# Substitutions in a helical minibinder against a bacterial DUF1801 protein

The binder covered a surface of β-strands and adjoining loops on its target, a bacterial DUF1801 domain-containing protein. Hydrophobic side chains lay in the middle of this surface, with an exposed tryptophan nearby and lysines and arginines around the edges. All complexes described here were computer models, and all binding outcomes were predicted from them rather than measured.

Target sequence: MSDWRALSDALVHVIRRALPEAREEVKWKAPSFAVDGRHLVTLMRPKNGGARVVFHRGVDASDTKTGQRLLPDADRLVWATDQRAHVAFGTVAEVEEAAGWLEALCRDWVAALNQRGTDT

Starting binder, 75 residues: SLEELEEEFEREEREAEEAYIDASMDLRDISELLKRRGGKFERLRRELERLAERITRAYYDFIDRLEERRRRARQ

Backbone model:
Amino acid sequence: MSDWRALSDALVHVIRRALPEAREEVKWKAPSFAVDGRHLVTLMRPKNGGARVVFHRGVDASDTKTGQRLLPDADRLVWATDQRAHVAFGTVAEVEEAAGWLEALCRDWVAALNQRGTDT
Amino acid sequence: SLEELEEEFEREEREAEEAYIDASMDLRDISELLKRRGGKFERLRRELERLAERITRAYYDFIDRLEERRRRARQ
């Protein structure tokens, strides 16, 4: 299990590559990434070690729990709502091995939310 | 059985973490909404941040007590 700072730094590095336009902020002792003023990707520190990357939409009345998830389901994603999910990392090596997947996920998440926004 | 107890501890830990993540994200989103409305809501935003700290502490305390229960069950 890598320590929080190492995990956080590795995750931030990957997310910056995926979302170069995002504004970065440390809130509640963890990095968060905002696109067009909405925080969509946020790190969380669990008590027993590791890190979680939370993909979310913010305070948006359109979020739902119908089972129609924003992106195709994947084994690594844990869904809370149709538009909130998280993924767990325990080591920097895991982050590095999954970097391409995480970058694609970040891009897909933002793209999917932009497309849902045009459907309103 | 010990196996059943371990499964229940794992479920409790998972459920607590998921609730913590959800509550934290909801509060963070509300805090951001208030930030966009400007300085007249800054006192309320500070109160939300203090609530978020209390939620984190409650989750940490819950997990600490859960681990104590797991340790005792294994004896």
């Amino acid at each position: 299990m890598s320590d929080w700072r190492a995990l956080s730094d590795a995750l931030v590095h990957v997310i910056r590559r995926a979302l170069p336009e995002a504004r970065e902020e440390v809130k509640w002792k963890a990095p968060s990434f905002a696109v067009d003023g909405r925080h969509l990707v946020t790190l969380m520190r669990p008590k027993n070690g590791g890190a979680r990357v939370v993909f979310h939409r913010g305070v948006d009345a359109s979020d739902t729990k119908t089972g129609q998830r924003l992106l195709p389901d994947a084994d690594r994603l844990v869904w809370a709502t149709d538009q909130r999910a998280h993924v767990a990392f325990g080591t920097v090596a895991e982050v590095e091995e999954a970097a391409g997947w995480l970058e694609a996920l970040c891009r897909d998440w933002v793209a999917a939310l932009n497309q849902r926004g045009t459907d309103t | 059985s010990l196996e059943e107890l371990e499964e229940e501890f794992e479920r409790e830990e998972r459920e607590a973490e998921e609730a913590y993540i959800d509550a934290s994200m909801d509060l963070r989103d509300i805090s951001e909404l208030l930030k966009r409305r400007g300085g007249k809501f800054e006192r309320l935003r500070r109160e939300l941040e203090r609530l978020a700290e209390r939620i984190t502490r409650a989750y940490y305390d819950f997990i600490d007590r859960l681990e104590e229960r797991r340790r005792r069950a294994r004896q």

The binder's first helix made most of the contacts, laying Y20, I21, S24 and M25 across the target's strands. Its second helix reached the target loops bearing W28, K47 and N48. Each mutant was made from, and compared with, the parent sequence, meaning the best design up to that point.

## R to A at position 28 and I to K at position 63

Predicted binding with A28 and K63 worsened greatly. In the parent sequence, R28 had rested against target W28 and hydrogen-bonded to the backbone of target K27, while I63 lay against target K47. The mutant could not be placed reliably on the target. Alanine probably left a gap and lysine may have repelled K47, but their effects could not be separated.

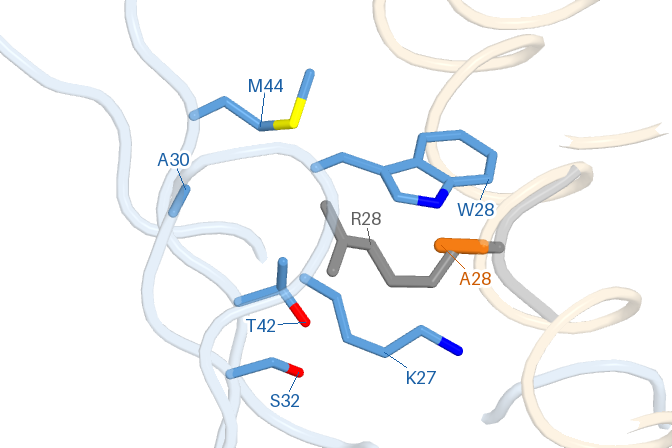
R to A at position 28, overlaid on the parent pose, with the old side chain gray, the new one orange and target residues, including K27, W28 and T42, blue. Throughout, dashed lines are the polar contacts of just the one model drawn; the discussion ignores those that don't recur across predictions.

## L to R at position 27 and Y to L at position 60

The modelled affinity of the mutant with R27 and L60 was far lower than that of the parent sequence. Binder L27 had leaned on target W28, and binder Y60 on target K47. No trustworthy arrangement emerged for this mutant. Adding positive charge near a basic surface and removing an aromatic ring from beside a lysine were both plausible costs.

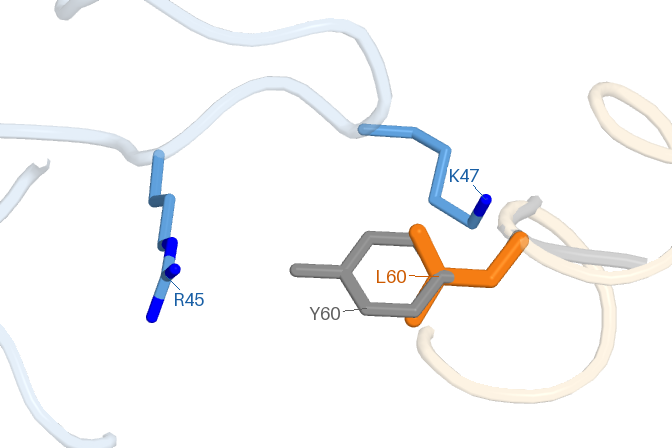
Y to L at position 60, overlaid on the parent pose beside target R45 and K47.

## I to V at position 21 and R to A at position 36

When V21 and A36 were put into the binder, predicted affinity fell. Isoleucine had touched target V54 and H86, whereas valine, one carbon smaller, reached only V54. Alanine gave up the hydrogen bond from R36 to the backbone of target G37. Either loss could have mattered, despite added contact between binder E32 and target K27.

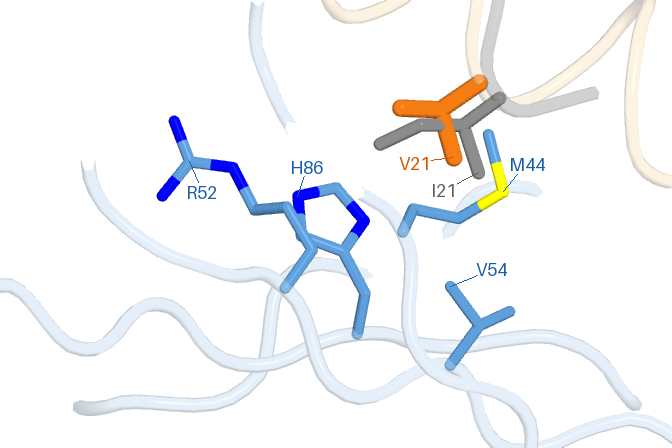
I to V at position 21, with target M44, R52, V54 and H86.

## D to I at position 22 and E to L at position 67

The complex containing I22 and L67 was computed to be less tight than the parent complex. Position 22 traded a salt bridge with target R84 for contact with target A80, and position 67 traded a hydrogen bond to target N48 for a glancing touch. Binder S24 and M25 also lost contact with target M44. Both substitutions left a polar target group without a former partner, which may have explained the decline.

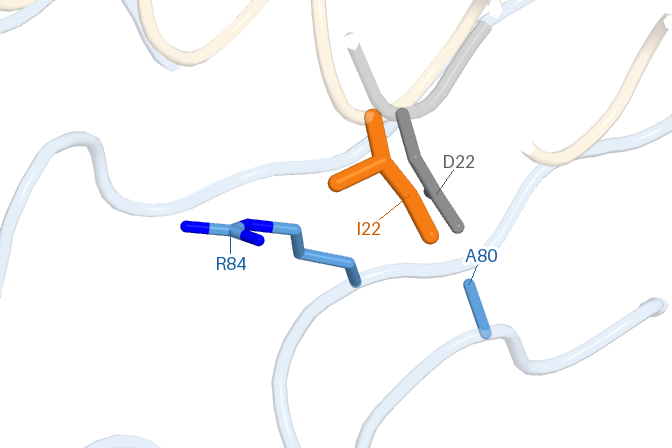
D to I at position 22, beside target A80 and R84.

## M to Y at position 25 and R to F at position 28

When Y25 and F28 were introduced, predicted binding was left essentially unchanged, and neither was kept. Tyrosine preserved methionine's contacts with target T42, M44 and V54 and hydrogen-bonded to the L43 backbone, but no longer reached H56 or R84. Phenylalanine lost arginine's hydrogen bond and settled among target K27, W28, H39 and H56. The substitutions might each have been neutral, or might have cancelled out.

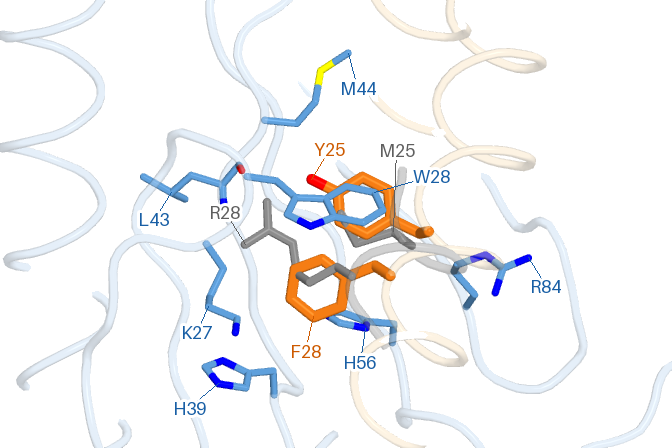
M to Y at position 25 and R to F at position 28, with target residues including W28, H39, L43 and H56.

## E to N at position 67

The binder with N67 was expected to bind more avidly than the parent sequence, and it became the new parent. Both glutamate and asparagine hydrogen-bonded to target N48, so the contacts did not clearly explain the gain. A shorter, neutral amide may have suited that partner better. Far from the substitution, binder K35 also no longer sat near the like-charged target R23.

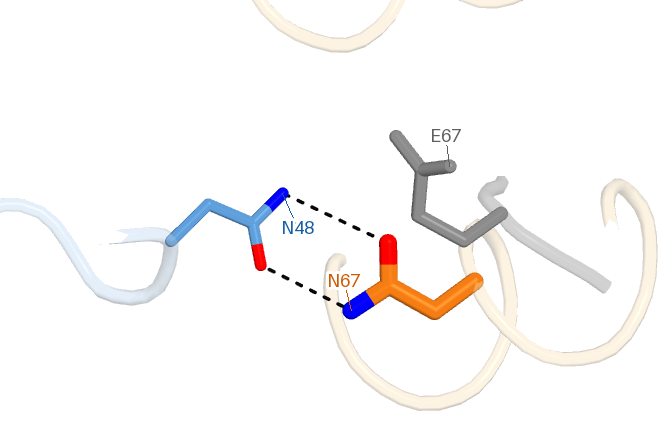
E to N at position 67, facing target N48.

## E to K at position 17 and N to L at position 67

Modelled binding with K17 and L67 worsened sharply. Binder E17 had formed a salt bridge with target R52, and N67 a hydrogen bond with target N48. The mutant's position on the target was uncertain. Lysine would presumably have repelled R52, and leucine's side chain could not hydrogen-bond, so both may have contributed.

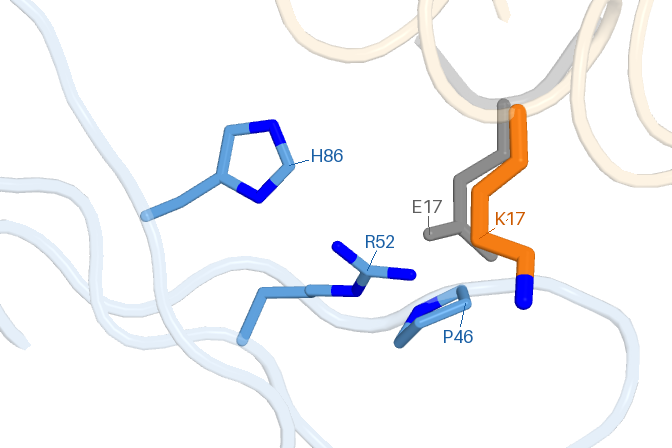
E to K at position 17, near target P46, R52 and H86.

## N to H at position 67

The computed affinity of the H67 mutant was lower than that of the parent sequence. Histidine only grazed target N48, where asparagine had made a hydrogen bond. Although histidine is also polar, its bulkier ring apparently could not offer the same geometry.

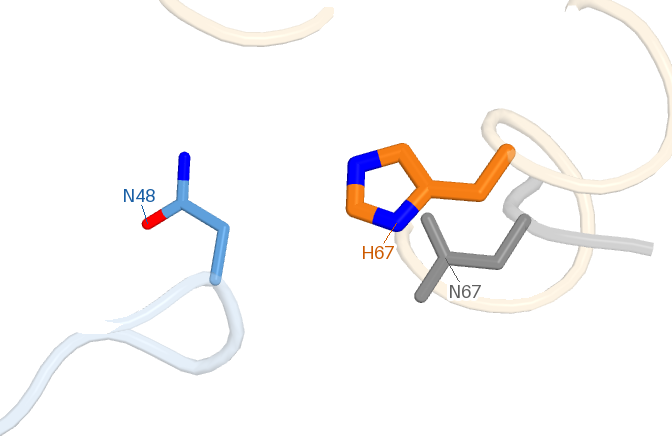
N to H at position 67, beside target N48.

## D to E at position 29 and L to V at position 33

With E29 and V33 in the binder, predicted affinity held, and the parent sequence was retained. In the parent model, D29 touched only target G58. The longer glutamate also reached target V59, hydrogen-bonded to H56 and formed a salt bridge with R84. Valine kept leucine's contact with target V59, while binder E32 came near the like-charged target E25. A richer set of contacts thus brought no net benefit.

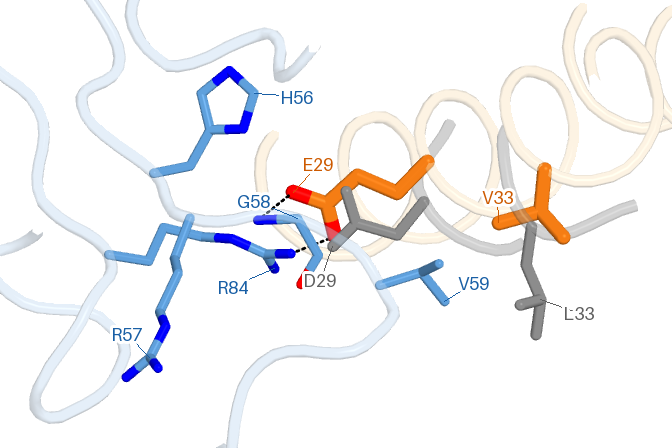
D to E at position 29 and L to V at position 33, with target H56, G58, V59 and R84.

## R to S at position 70

The complex containing S70 was predicted to be about as tight as the parent complex. Neither arginine nor serine made lasting contact with the target, which probably explained the indifference. The substitution was not carried forward.

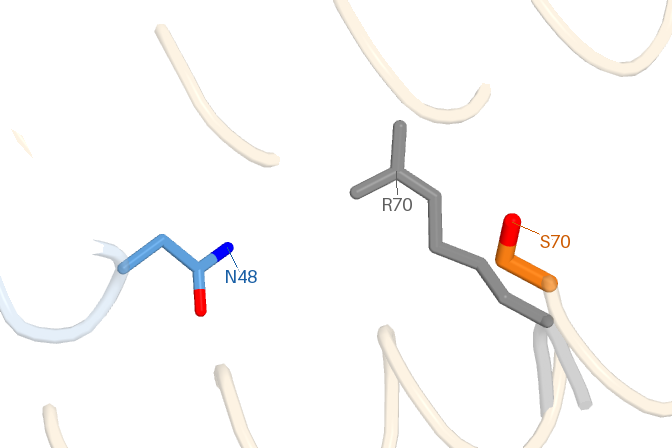
R to S at position 70, shown with target N48.

## D to N at position 22 and I to Q at position 63

When N22 and Q63 were introduced into the parent sequence, modelled binding was weakened. Asparagine hydrogen-bonded to target R84 but lacked the charge for aspartate's salt bridge. Glutamine lay against target K47 as isoleucine had, though with a more polar surface. Elsewhere, binder Y60 gained a hydrogen bond to the backbone of target R45, and binder M25 lost contact with target M44. Either substitution could have been responsible.

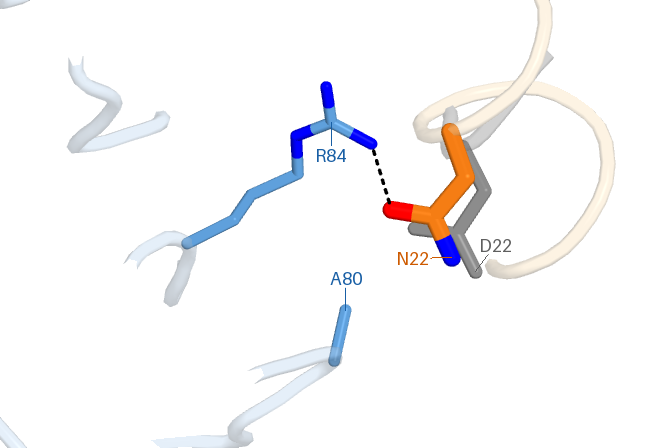
D to N at position 22, with target A80 and R84.

## E to S at position 17

The binder with S17 was expected to bind less avidly than the parent sequence. Serine scarcely reached target R52, with which glutamate had formed a salt bridge. The likely cost was removing that interaction and supplying almost nothing in its place.

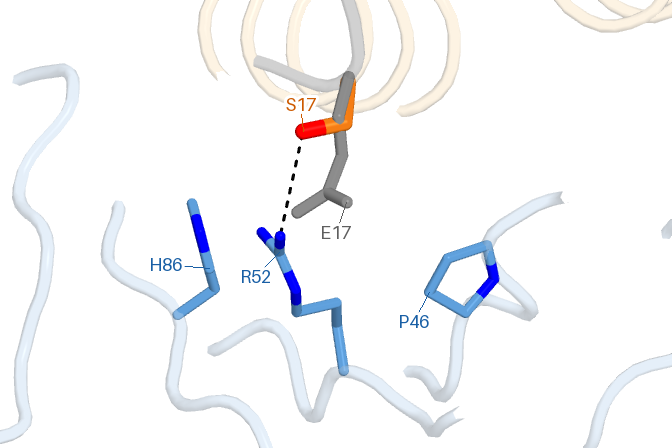
E to S at position 17, near target P46, R52 and H86.

## D to F at position 22

Predicted binding with F22 worsened. The ring spread over target A80, R84, A85 and H86, but the salt bridge to R84 was gone. Binder M25 also parted from target M44, and binder E49 from target W28. Every mutant that replaced D22 had lost both the negative charge and that M25 contact, so aspartate may have helped seat the helix as well as complementing R84.

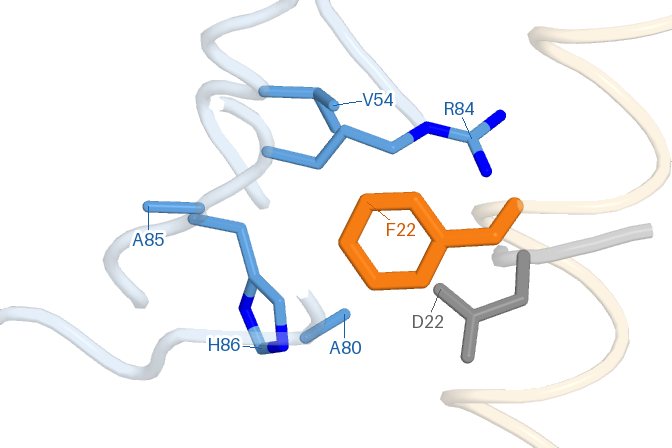
D to F at position 22, among target A80, R84, A85 and H86.

## E to F at position 17

The F17 mutant's affinity appeared lower in the model than that of the parent sequence. Phenylalanine lay against target P46 and R52 in place of the salt bridge, and binder R28 lost its hydrogen bond to the backbone of target K27. The ring's new contacts seemingly did not repay these losses.

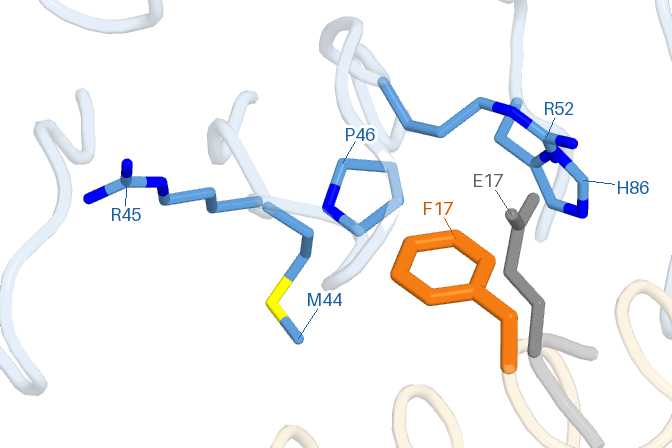
E to F at position 17, with target residues including M44, P46 and R52.

## E to I at position 17 and S to M at position 24

When I17 and M24 were put into the binder, predicted affinity rose, and both were carried forward. Isoleucine exchanged the salt bridge for nonpolar contact with target P46 and R52. Methionine spanned target M44 and W28, where serine had touched only M44. Binder E18, I21 and R28 also gained contacts with target V78, M44 and T42, respectively.

Methionine may have filled spare room beside the tryptophan, and isoleucine may have fitted where serine was too small and phenylalanine too bulky. Neither was tried alone, so the credit belonged to the pair.

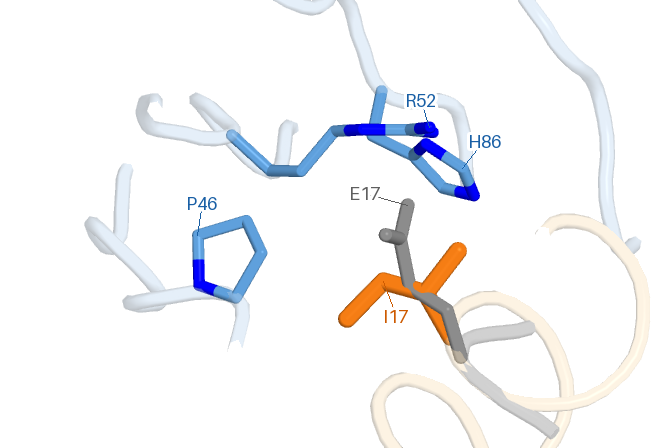
E to I at position 17, beside target P46, R52 and H86.

## R to F at position 28

The complex containing F28 was computed to be tighter than the parent complex, and the substitution was kept. Arginine had touched target K27, W28 and T42 and hydrogen-bonded to the K27 backbone. Phenylalanine gave up that bond but extended the contact to target S32, H39 and H56. Binder D29 gained a hydrogen bond to target H56, while binder D22 lost its salt bridge to target R84 and binder I21 its contact with target V54.

A neutral ring probably suited this hollow, lined with aromatic side chains and a lysine, better than a positive charge did. The same substitution had brought no gain alongside Y25, so either that tyrosine offset it or the benefit depended on the substitutions kept since.

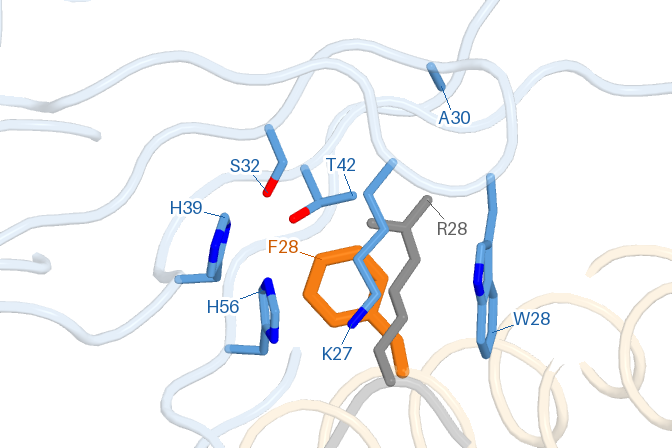
R to F at position 28, among target K27, W28, S32, H39, T42 and H56.

## The final design

The last mutant was the best overall, with a confidently modelled interface and predicted binding far better than that of the starting binder. It carried E to I at position 17, S to M at position 24, R to F at position 28 and E to N at position 67.

Final sequence: SLEELEEEFEREEREAIEAYIDAMMDLFDISELLKRRGGKFERLRRELERLAERITRAYYDFIDRLNERRRRARQ

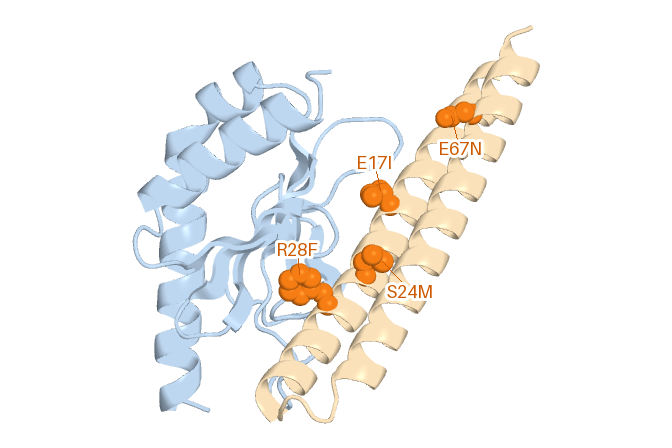
The whole final complex, with the target pale blue, the binder pale orange and the side chains that differ from the start as orange spheres.

## What this target wanted from a binder

The predictions favored a hydrophobic stripe along the binder's first helix. I17 lay against target P46 and R52, I21 reached target H86, M24 and M25 covered target M44, and F28 occupied the hollow beside target W28. Of these, only the aromatic ring at position 28 was supported by a single substitution.

Around the stripe, they favored polar groups matched to their partners: aspartate at position 22 near target R84, although its salt bridge did not persist in the final model, and a short amide at position 67 for target N48. Binder L27 against target W28, and binder Y60 and I63 against target K47, seemed worth keeping, on the evidence of paired substitutions only.

The predictions disfavored serine or phenylalanine at position 17, phenylalanine at 22 and histidine at 67. The largest predicted losses all came from mutants that placed a new lysine or arginine toward this basic surface, though each also carried a second substitution.